Target, DNA-directed RNA polymerase I from Marinilactibacillus psychrotolerans: MNKVVVYASRYGTSKQYAHEIGKKKNIPVYSSKDFPNNLFDIEEIIYVGATYMGKILDLRKFIKKQAALHSKLIIISVGIYSPENLKTYYLIDKKTKSSIEKTNLILKKVYYLSGKLDIKNLSFKHKFLINLLYKNTKKKDLIELTKNELDIINAYEQTSDFRLSKLEKLMSEL

Starting design, an 80-residue minibinder: SEEMEKFKKNVKELMAFIGEKLPSEEPSPEEFDEAQDAILDFGKEKLGLTSEQVNFTIYVYEDALDNPGFDEEDFEDYFQ

Co-folded model of the target and the binder:
């Protein structure tokens, strides 16, 4: 049985989740950028992607490239800033179903996990960019902040809810 | 649309400016803040982008920074 884990990670959390799944389930792990061309007989793809503004990183491009596979697709959305936003979940589900319509892929399920920023392990260029995003967000009046913007502040200030126990429950369903 | 093409043009322009201001070596705290303030001023004051549009541009830029093969298809995907 061929199963694979594919990740697209901006700040490291999606990569961490993907490697934990691969380790515990003994499943090969690839980045979306390095995913081999023309793998065959893949029964199931677990796609773990960083999610911002309802868009899962690289997912549409990945689905296009793998359209000929007859694989089940499980998607794990890692909300870097927003763990439980029902409107975002609905948008993600709708966009994902639309992307798969003209492919041989079968969407099995979408899961939603929280991300955590591990700023200390970022390059100085990435620290510069994430700090820039935080600085820009912090300049707005509190009453004007959207939920996504509040989530950016919370993630940067290390108040986001990252829990390995949620990953363990999810893995029992995989 | 003409409005969407102007927005894409402004995003590309801000991305280029971020690349110009992004330090090539670890900067002093003063250089760090000055570069960031210049980026925000350019995006908001010169290009007229909203705070959300500036954040969107930073997010796209990071992908281009990390992906040497980042091309027009990758860029356009952000607007789908």
């Amino acid at each position: 049985m061929n199963k694979v884990v594919v990740y697209a990670s901006r700040y490291g959390t999606s990569k961490q989740y993907a490697h934990e799944i691969g380790k515990k389930k003994n499943i090969p792990v690839y980045s979306s950028k390095d995913f081999p061309n023309n793998l065959f007989d893949i029964e199931e793809i677990i796609y773990v992607g960083a999610t911002y503004m309802g868009k899962i990183l690289d997912l549409r491009k990945f689905i296009k490239k793998q359209a000929a596979l007859h694989s089940k697709l499980i998607i794990i959305s890692v909300g870097i800033y927003s763990p439980e936003n029902l409107k975002t979940y609905y948008l993600i589900d709708k966009k994902t179903k639309s992307s798969i319509e003209k492919t041989n892929l079968i969407l099995k399920k979408v899961y939603y996990l929280s991300g955590k920023l591990d700023i200390k392990n970022l390059s100085f260029k990435h620290k510069f960019l994430i700090n820039l995003l935080y600085k820009n967000t912090k300049k707005k009046d509190l009453i004007e902040l959207t939920k996504n913007e509040l989530d950016i502040i919370n993630a940067y200030e290390q108040t986001s809810d990252f829990r390995l126990s949620k990953l363990e429950k999810l893995m029992s369903e995989l | 649309s003409e409005e969407m093409e102007k927005f894409k043009k402004n995003v590309k322009e801000l991305m280029a400016f971020i690349g110009e201001k992004l330090p090539s070596e670890e900067p002093s705290p003063e250089e760090f803040d000055e570069a960031q303030d210049a980026i925000l001023d350019f995006g908001k004051e010169k290009l007229g982008l909203t705070s959300e549009q500036v954040n969107f541009t930073i997010y796209v830029y990071e992908d281009a920074l990390d992906n040497p093969g980042f091309d027009e298809e990758d860029f356009e995907d952000y607007f789908q």

The site centres on a target helix that displays hydrophobic F128, L129, L132 and L133 to binder helices 2 and 3. Target loops supply R10, Y11 and Y52, while basic K55, R60, K61 and K64 face binder helix 4.

All structures and binding outcomes here are computed, not measured. Each round changes the reference, the best binder so far, which begins as the starting design.

## Round 1

Q: What's the verdict on E62->K?

A: Unfavourable, with much weaker predicted binding. Binder E62, in helix 3, forms a salt bridge with target R10 and a hydrogen bond with Y11. Lysine loses both and brings a positive charge that R10 probably repels.

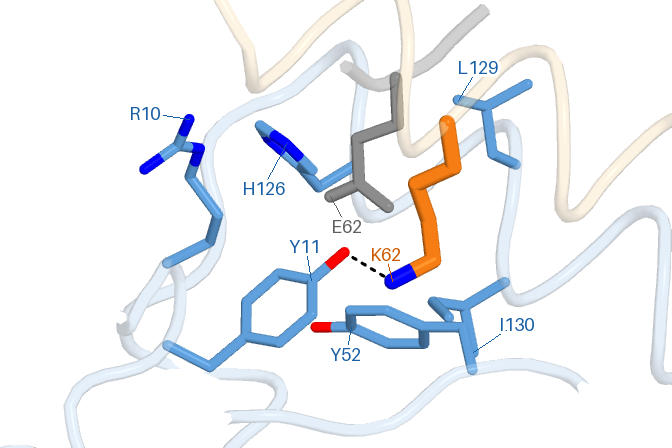
E62->K, with the old side chain gray, the new one orange and target residues including R10, Y11 and H126 blue. In every panel, a dashed line is a polar contact in that particular model; the text counts only contacts that most of the models share.

## Round 2

Q: Is the A35->L variant a poorer binder than the reference?

A: No, it is predicted to be equivalent, and A35 stays. Either side chain at this helix 2 position rests against target F128, so the extra bulk apparently adds little.

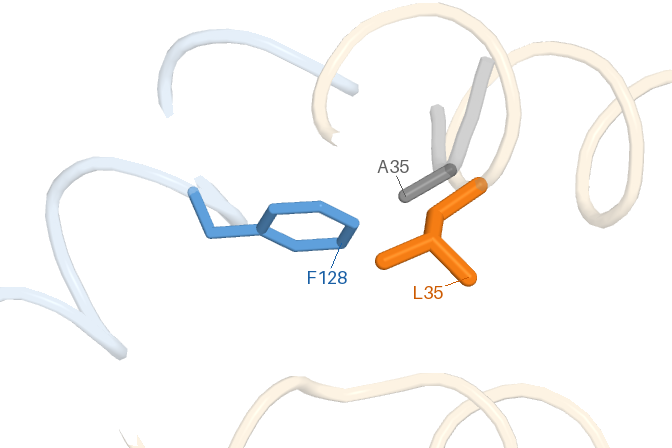
A35->L beside target F128.

## Round 3

Q: Does Q80->N make the binder stickier?

A: No, it is modelled as about equally sticky, and Q80 stays. The binder's last residue only grazes target R60 and K95, whichever amide it carries.

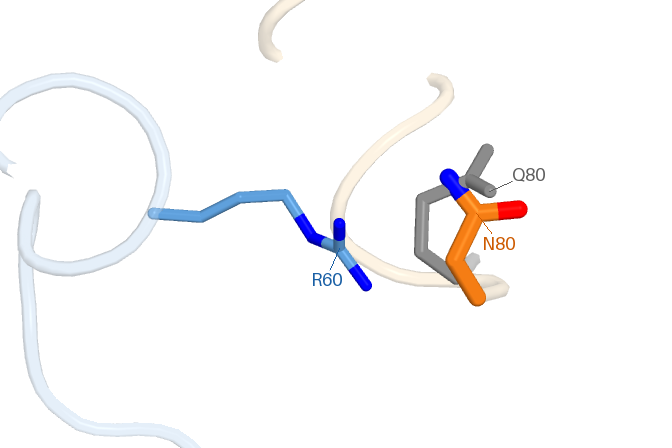
Q80->N near target R60.

## Round 4

Q: What's the verdict on N55->I?

A: Favourable: predicted binding improves, and this becomes the reference. In helix 3, asparagine touches target L133 and hydrogen-bonds to N136 and T137. Isoleucine gives up those bonds and nestles among target Y52, L133, T137 and I152. This largely hydrophobic pocket seems to prefer a branched hydrocarbon to an amide.

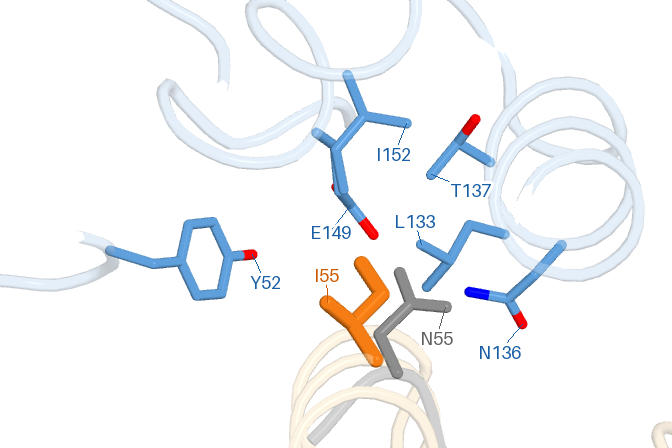
N55->I among target Y52, L133, N136, T137 and I152.

## Round 5

Q: Is the F32->Y variant a poorer binder than the reference?

A: No, it is a better binder by prediction, and Y32 joins I55 in the reference. The helix 2 ring still leans on target F128, and its contact with N131 becomes a hydrogen bond, a plausible source of the gain.

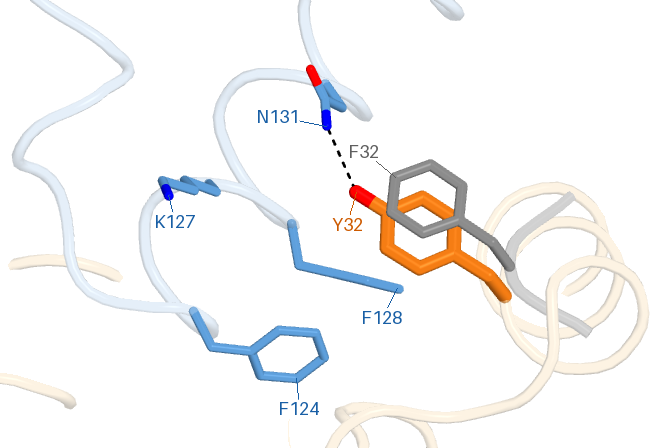
F32->Y beside target F128 and N131.

## Round 6

Q: Does L22->M make the binder stickier?

A: No, it is computed to be far less sticky. Both versions of this loop residue touch target K125, F128 and L129. A few contacts shift elsewhere, but none clearly explains so large a drop.

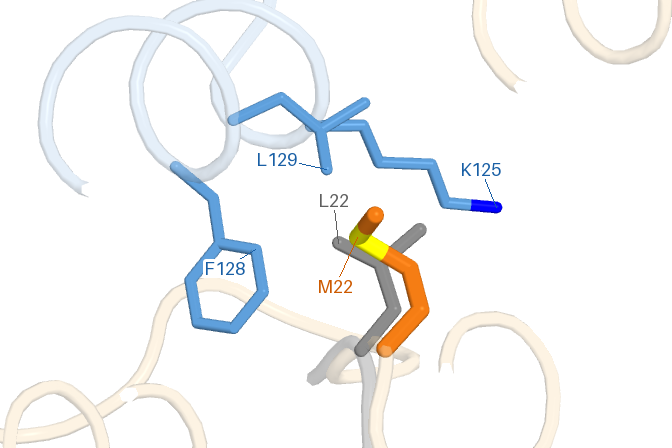
L22->M against target K125, F128 and L129.

## Round 7

Q: What's the verdict on D37->Q + E62->Q?

A: Unfavourable, with weaker predicted binding. Binder position 37 loses its salt bridges to target K135 and K139. Position 62 loses its bridge to target R10, though it still hydrogen-bonds to Y11. Lost negative charge is the likely cause, but the two changes cannot be separated.

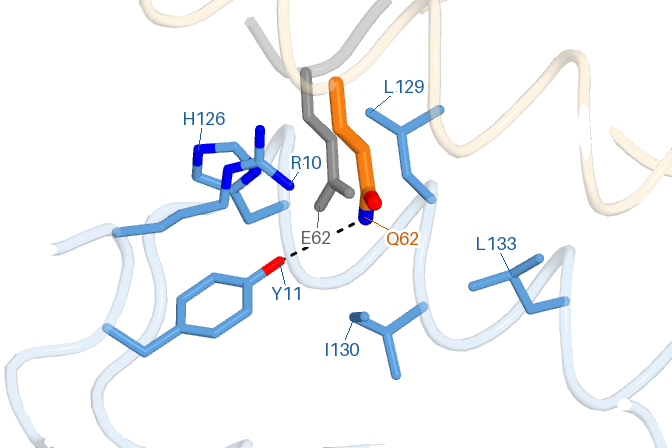
E62->Q near target R10, Y11 and L129.

## Round 8

Q: Is the Y59->Q variant a poorer binder than the reference?

A: Yes, it is predicted to be poorer. The helix 3 tyrosine lies against target R10, Y52 and I80, with its backbone hydrogen-bonded to R10. Glutamine meets target M53 and L133 instead, and probably cannot replace the ring's broad surface.

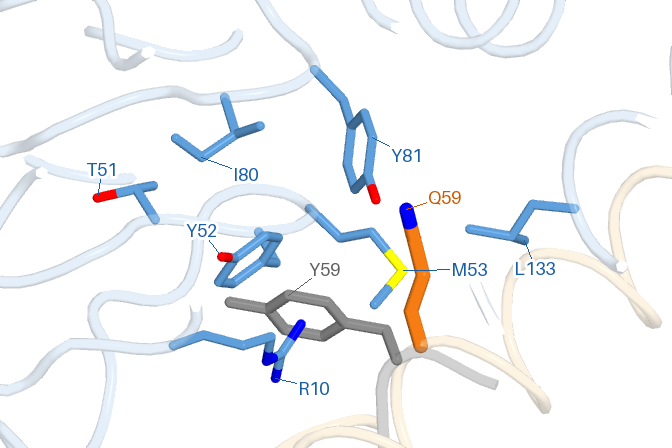
Y59->Q among target R10, Y52, M53, I80 and L133.

## Round 9

Q: Does Q36->L + Y78->F make the binder stickier?

A: No, it is expected to be far less sticky. In the reference, binder Q36 hydrogen-bonds to the backbone of target F128, and binder Y78 touches target K55. Both changes remove polar groups, but the variant cannot be placed reliably on the target, so contacts cannot apportion blame.

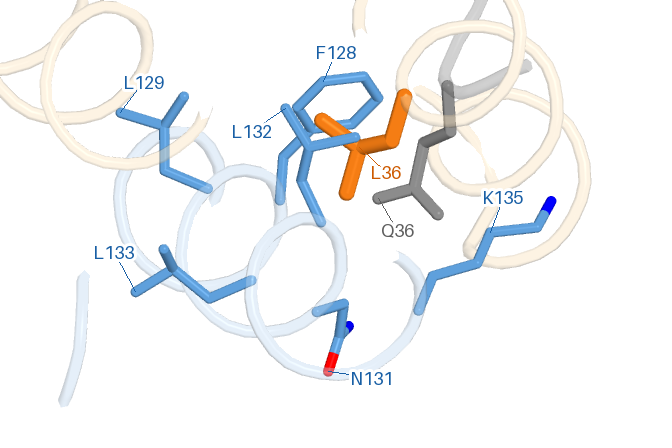
Q36->L, overlaid on the earlier design's pose, near target F128, L132 and K135.

## Round 10

Q: What's the verdict on Y32->F + Q36->H?

A: Favourable: predicted binding improves, and the reference now carries F32, H36 and I55. Position 32 reverts and gives up its hydrogen bond to target N131. Histidine keeps glutamine's bond to the target F128 backbone and its contacts with F128 and L132, while adding N131 and K135. Only H36 distinguishes this variant from the round 4 design, which points to histidine as the helpful change, perhaps because it combines a hydrogen-bond donor with a flat ring.

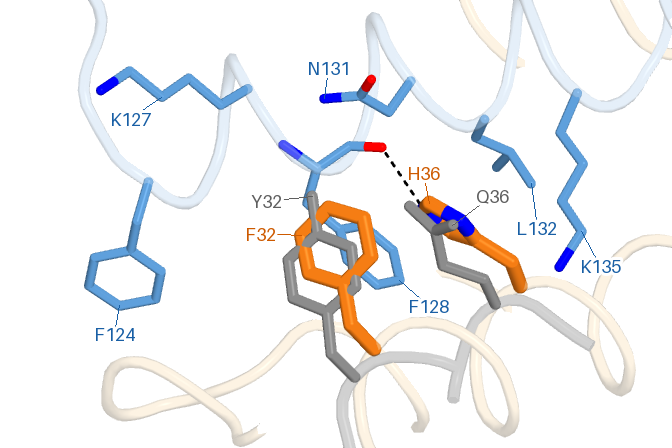
Y32->F + Q36->H along target F128, N131, L132 and K135.

## Round 11

Q: Is the E62->M variant a poorer binder than the reference?

A: Yes, it is modelled as poorer. Methionine still touches target R10 and L129 and reaches I130 and L133. That hydrophobic contact apparently fails to repay the lost R10 salt bridge and Y11 hydrogen bond.

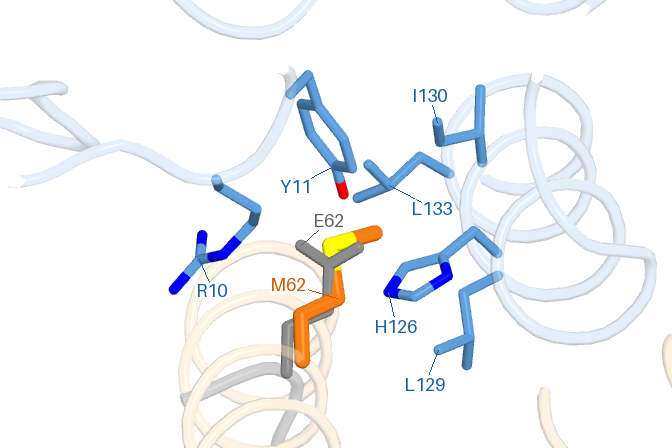
E62->M among target R10, Y11, L129, I130 and L133.

## Round 12

Q: Does D66->V make the binder stickier?

A: No, it is predicted to be far less sticky. The helix 3 aspartate pairs with target R10 and hydrogen-bonds to H126. Valine touches both but offers neither a polar partner, which likely matters. Binder H36 also loses its hold on target F128.

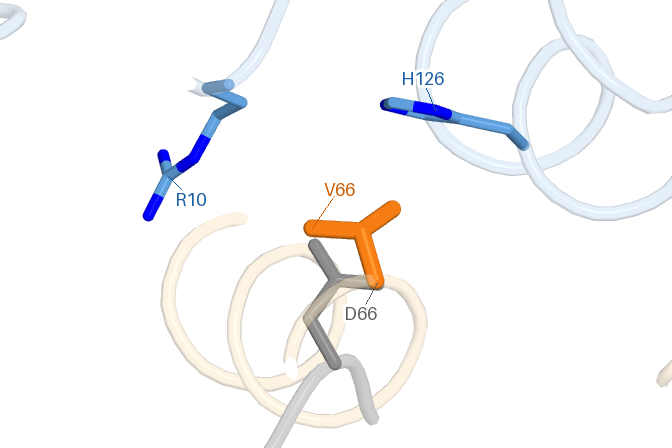
D66->V beside target R10 and H126.

## Round 13

Q: What's the verdict on Y78->L?

A: Unfavourable, with much weaker computed binding. The helix 4 tyrosine rests on target K55, whereas leucine finds no lasting partner. The binder shifts and its H36 leaves target F128, suggesting that the tyrosine helps set the overall pose.

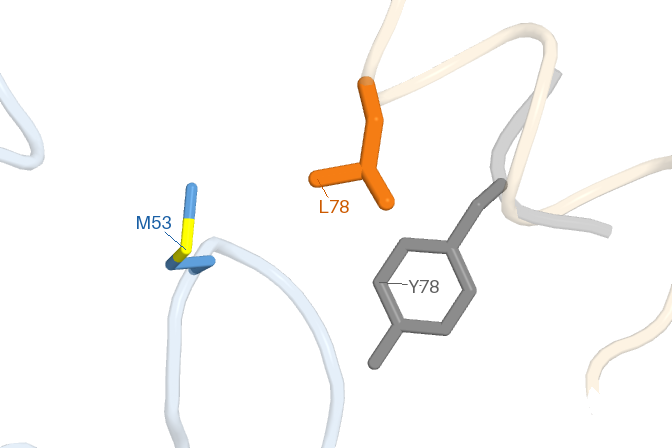
Y78->L near target M53, with the old binder overlaid on the new pose.

## Round 14

Q: Is the F56->Y + Y59->Q variant a poorer binder than the reference?

A: Yes, far poorer by prediction. Either ring at binder position 56 touches target M53, while position 59 keeps target Y52 but loses M53 and L133. Round 8 makes glutamine a suspect, though the added hydroxyl at 56 may contribute.

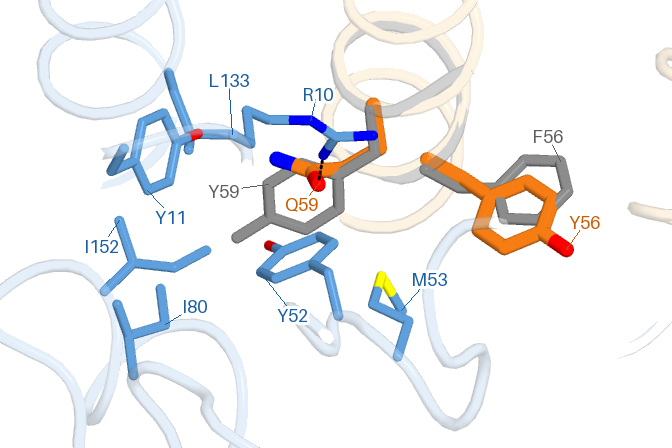
F56->Y + Y59->Q near target Y52, M53 and L133.

## Round 15

Q: Does S51->Q make the binder stickier?

A: No, it is modelled as far less sticky. This helix 3 serine hydrogen-bonds to target N136 through both backbone and side chain, and also to E149. Glutamine bonds only to the N136 backbone, and is probably too long for the close-range network.

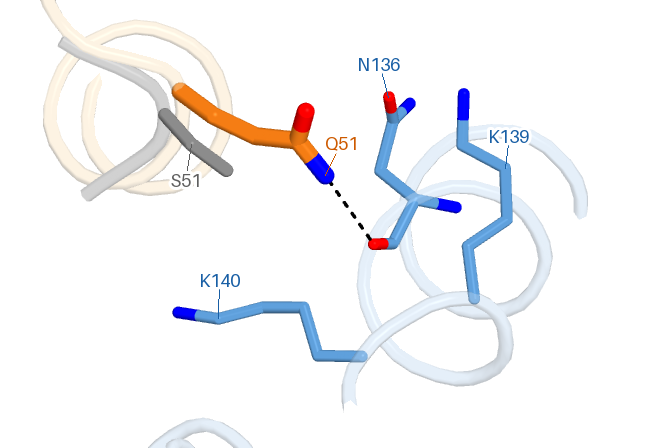
S51->Q near target N136, K139 and K140, with the old binder overlaid on the new pose.

## Round 16

Q: What's the verdict on E73->A?

A: Unfavourable, with much weaker predicted binding. The helix 4 glutamate forms a salt bridge with target K64, while alanine makes no consistent contact. Other contacts hold, so the lost charge pair is the likely cause.

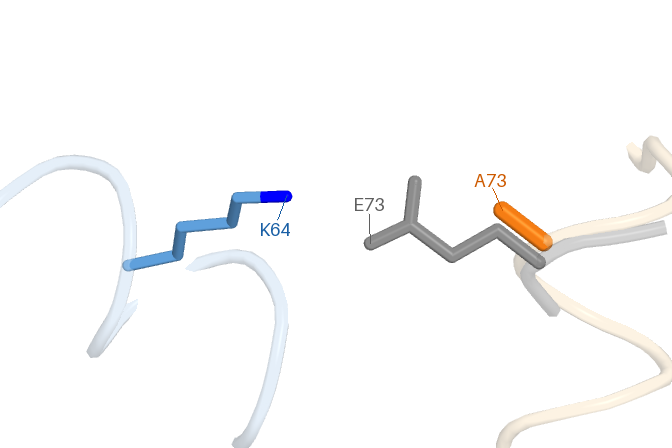
E73->A opposite target K64.

## Round 17

Q: Is the I58->E variant a poorer binder than the reference?

A: Yes, it is expected to be far poorer. The helix 3 isoleucine sits against target L129, L132 and L133. Glutamate loses L129 and gains a hydrogen bond to target N136, probably too little to offset placing a charge among leucines. Binder H36 also parts from target F128.

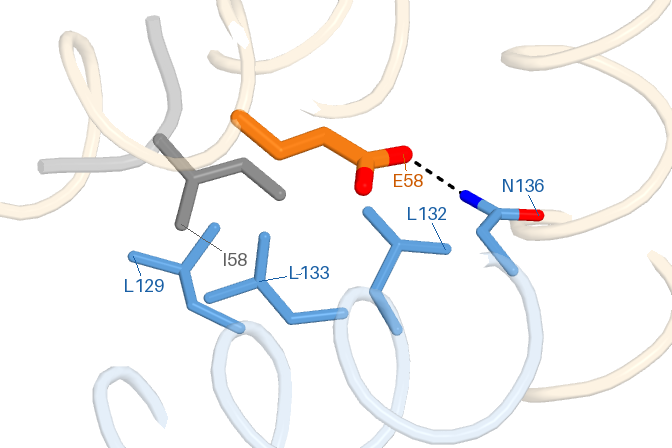
I58->E among target L129, L132, L133 and N136.

## The resulting design

The best design comes from round 10. It differs from the start by Q36->H + N55->I and is predicted to bind far better, with a confidently modelled interface.

Final sequence: SEEMEKFKKNVKELMAFIGEKLPSEEPSPEEFDEAHDAILDFGKEKLGLTSEQVIFTIYVYEDALDNPGFDEEDFEDYFQ

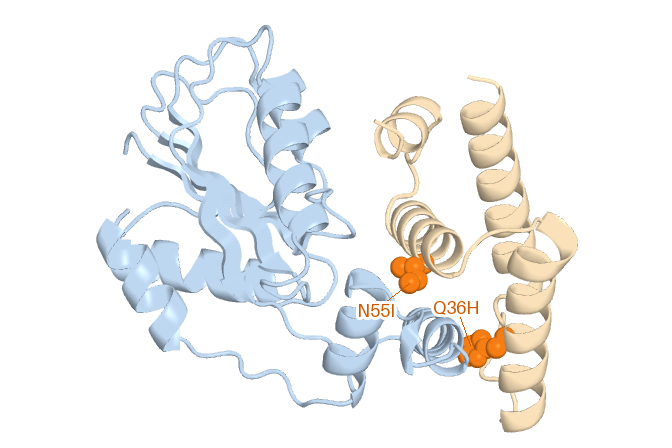
The final complex, with the target pale blue, the binder pale orange and the side chains that differ from the start as orange spheres.

## What the target wants

The predictions favour a hydrophobic centre on binder helix 3: isoleucine at 55 and 58 and tyrosine at 59, covering the target's leucines, Y52, M53 and I152. Along target F128 they favour leucine at binder position 22 and histidine at 36, with an aromatic ring at 32. Tyrosine there helps alongside Q36 but is untested with H36.

Around that centre, they favour acids facing the target's bases: binder E62 and D66 for target R10, and binder E73 for target K64. They also favour a small hydrogen-bonding serine at binder position 51 and tyrosine at 78. The changes tried at 35 and 80 make little difference.

The predictions argue against removing or reversing those negative charges, putting a charge at 58, trading the rings at 59 or 78 for smaller side chains, lengthening 51, or using methionine at 22.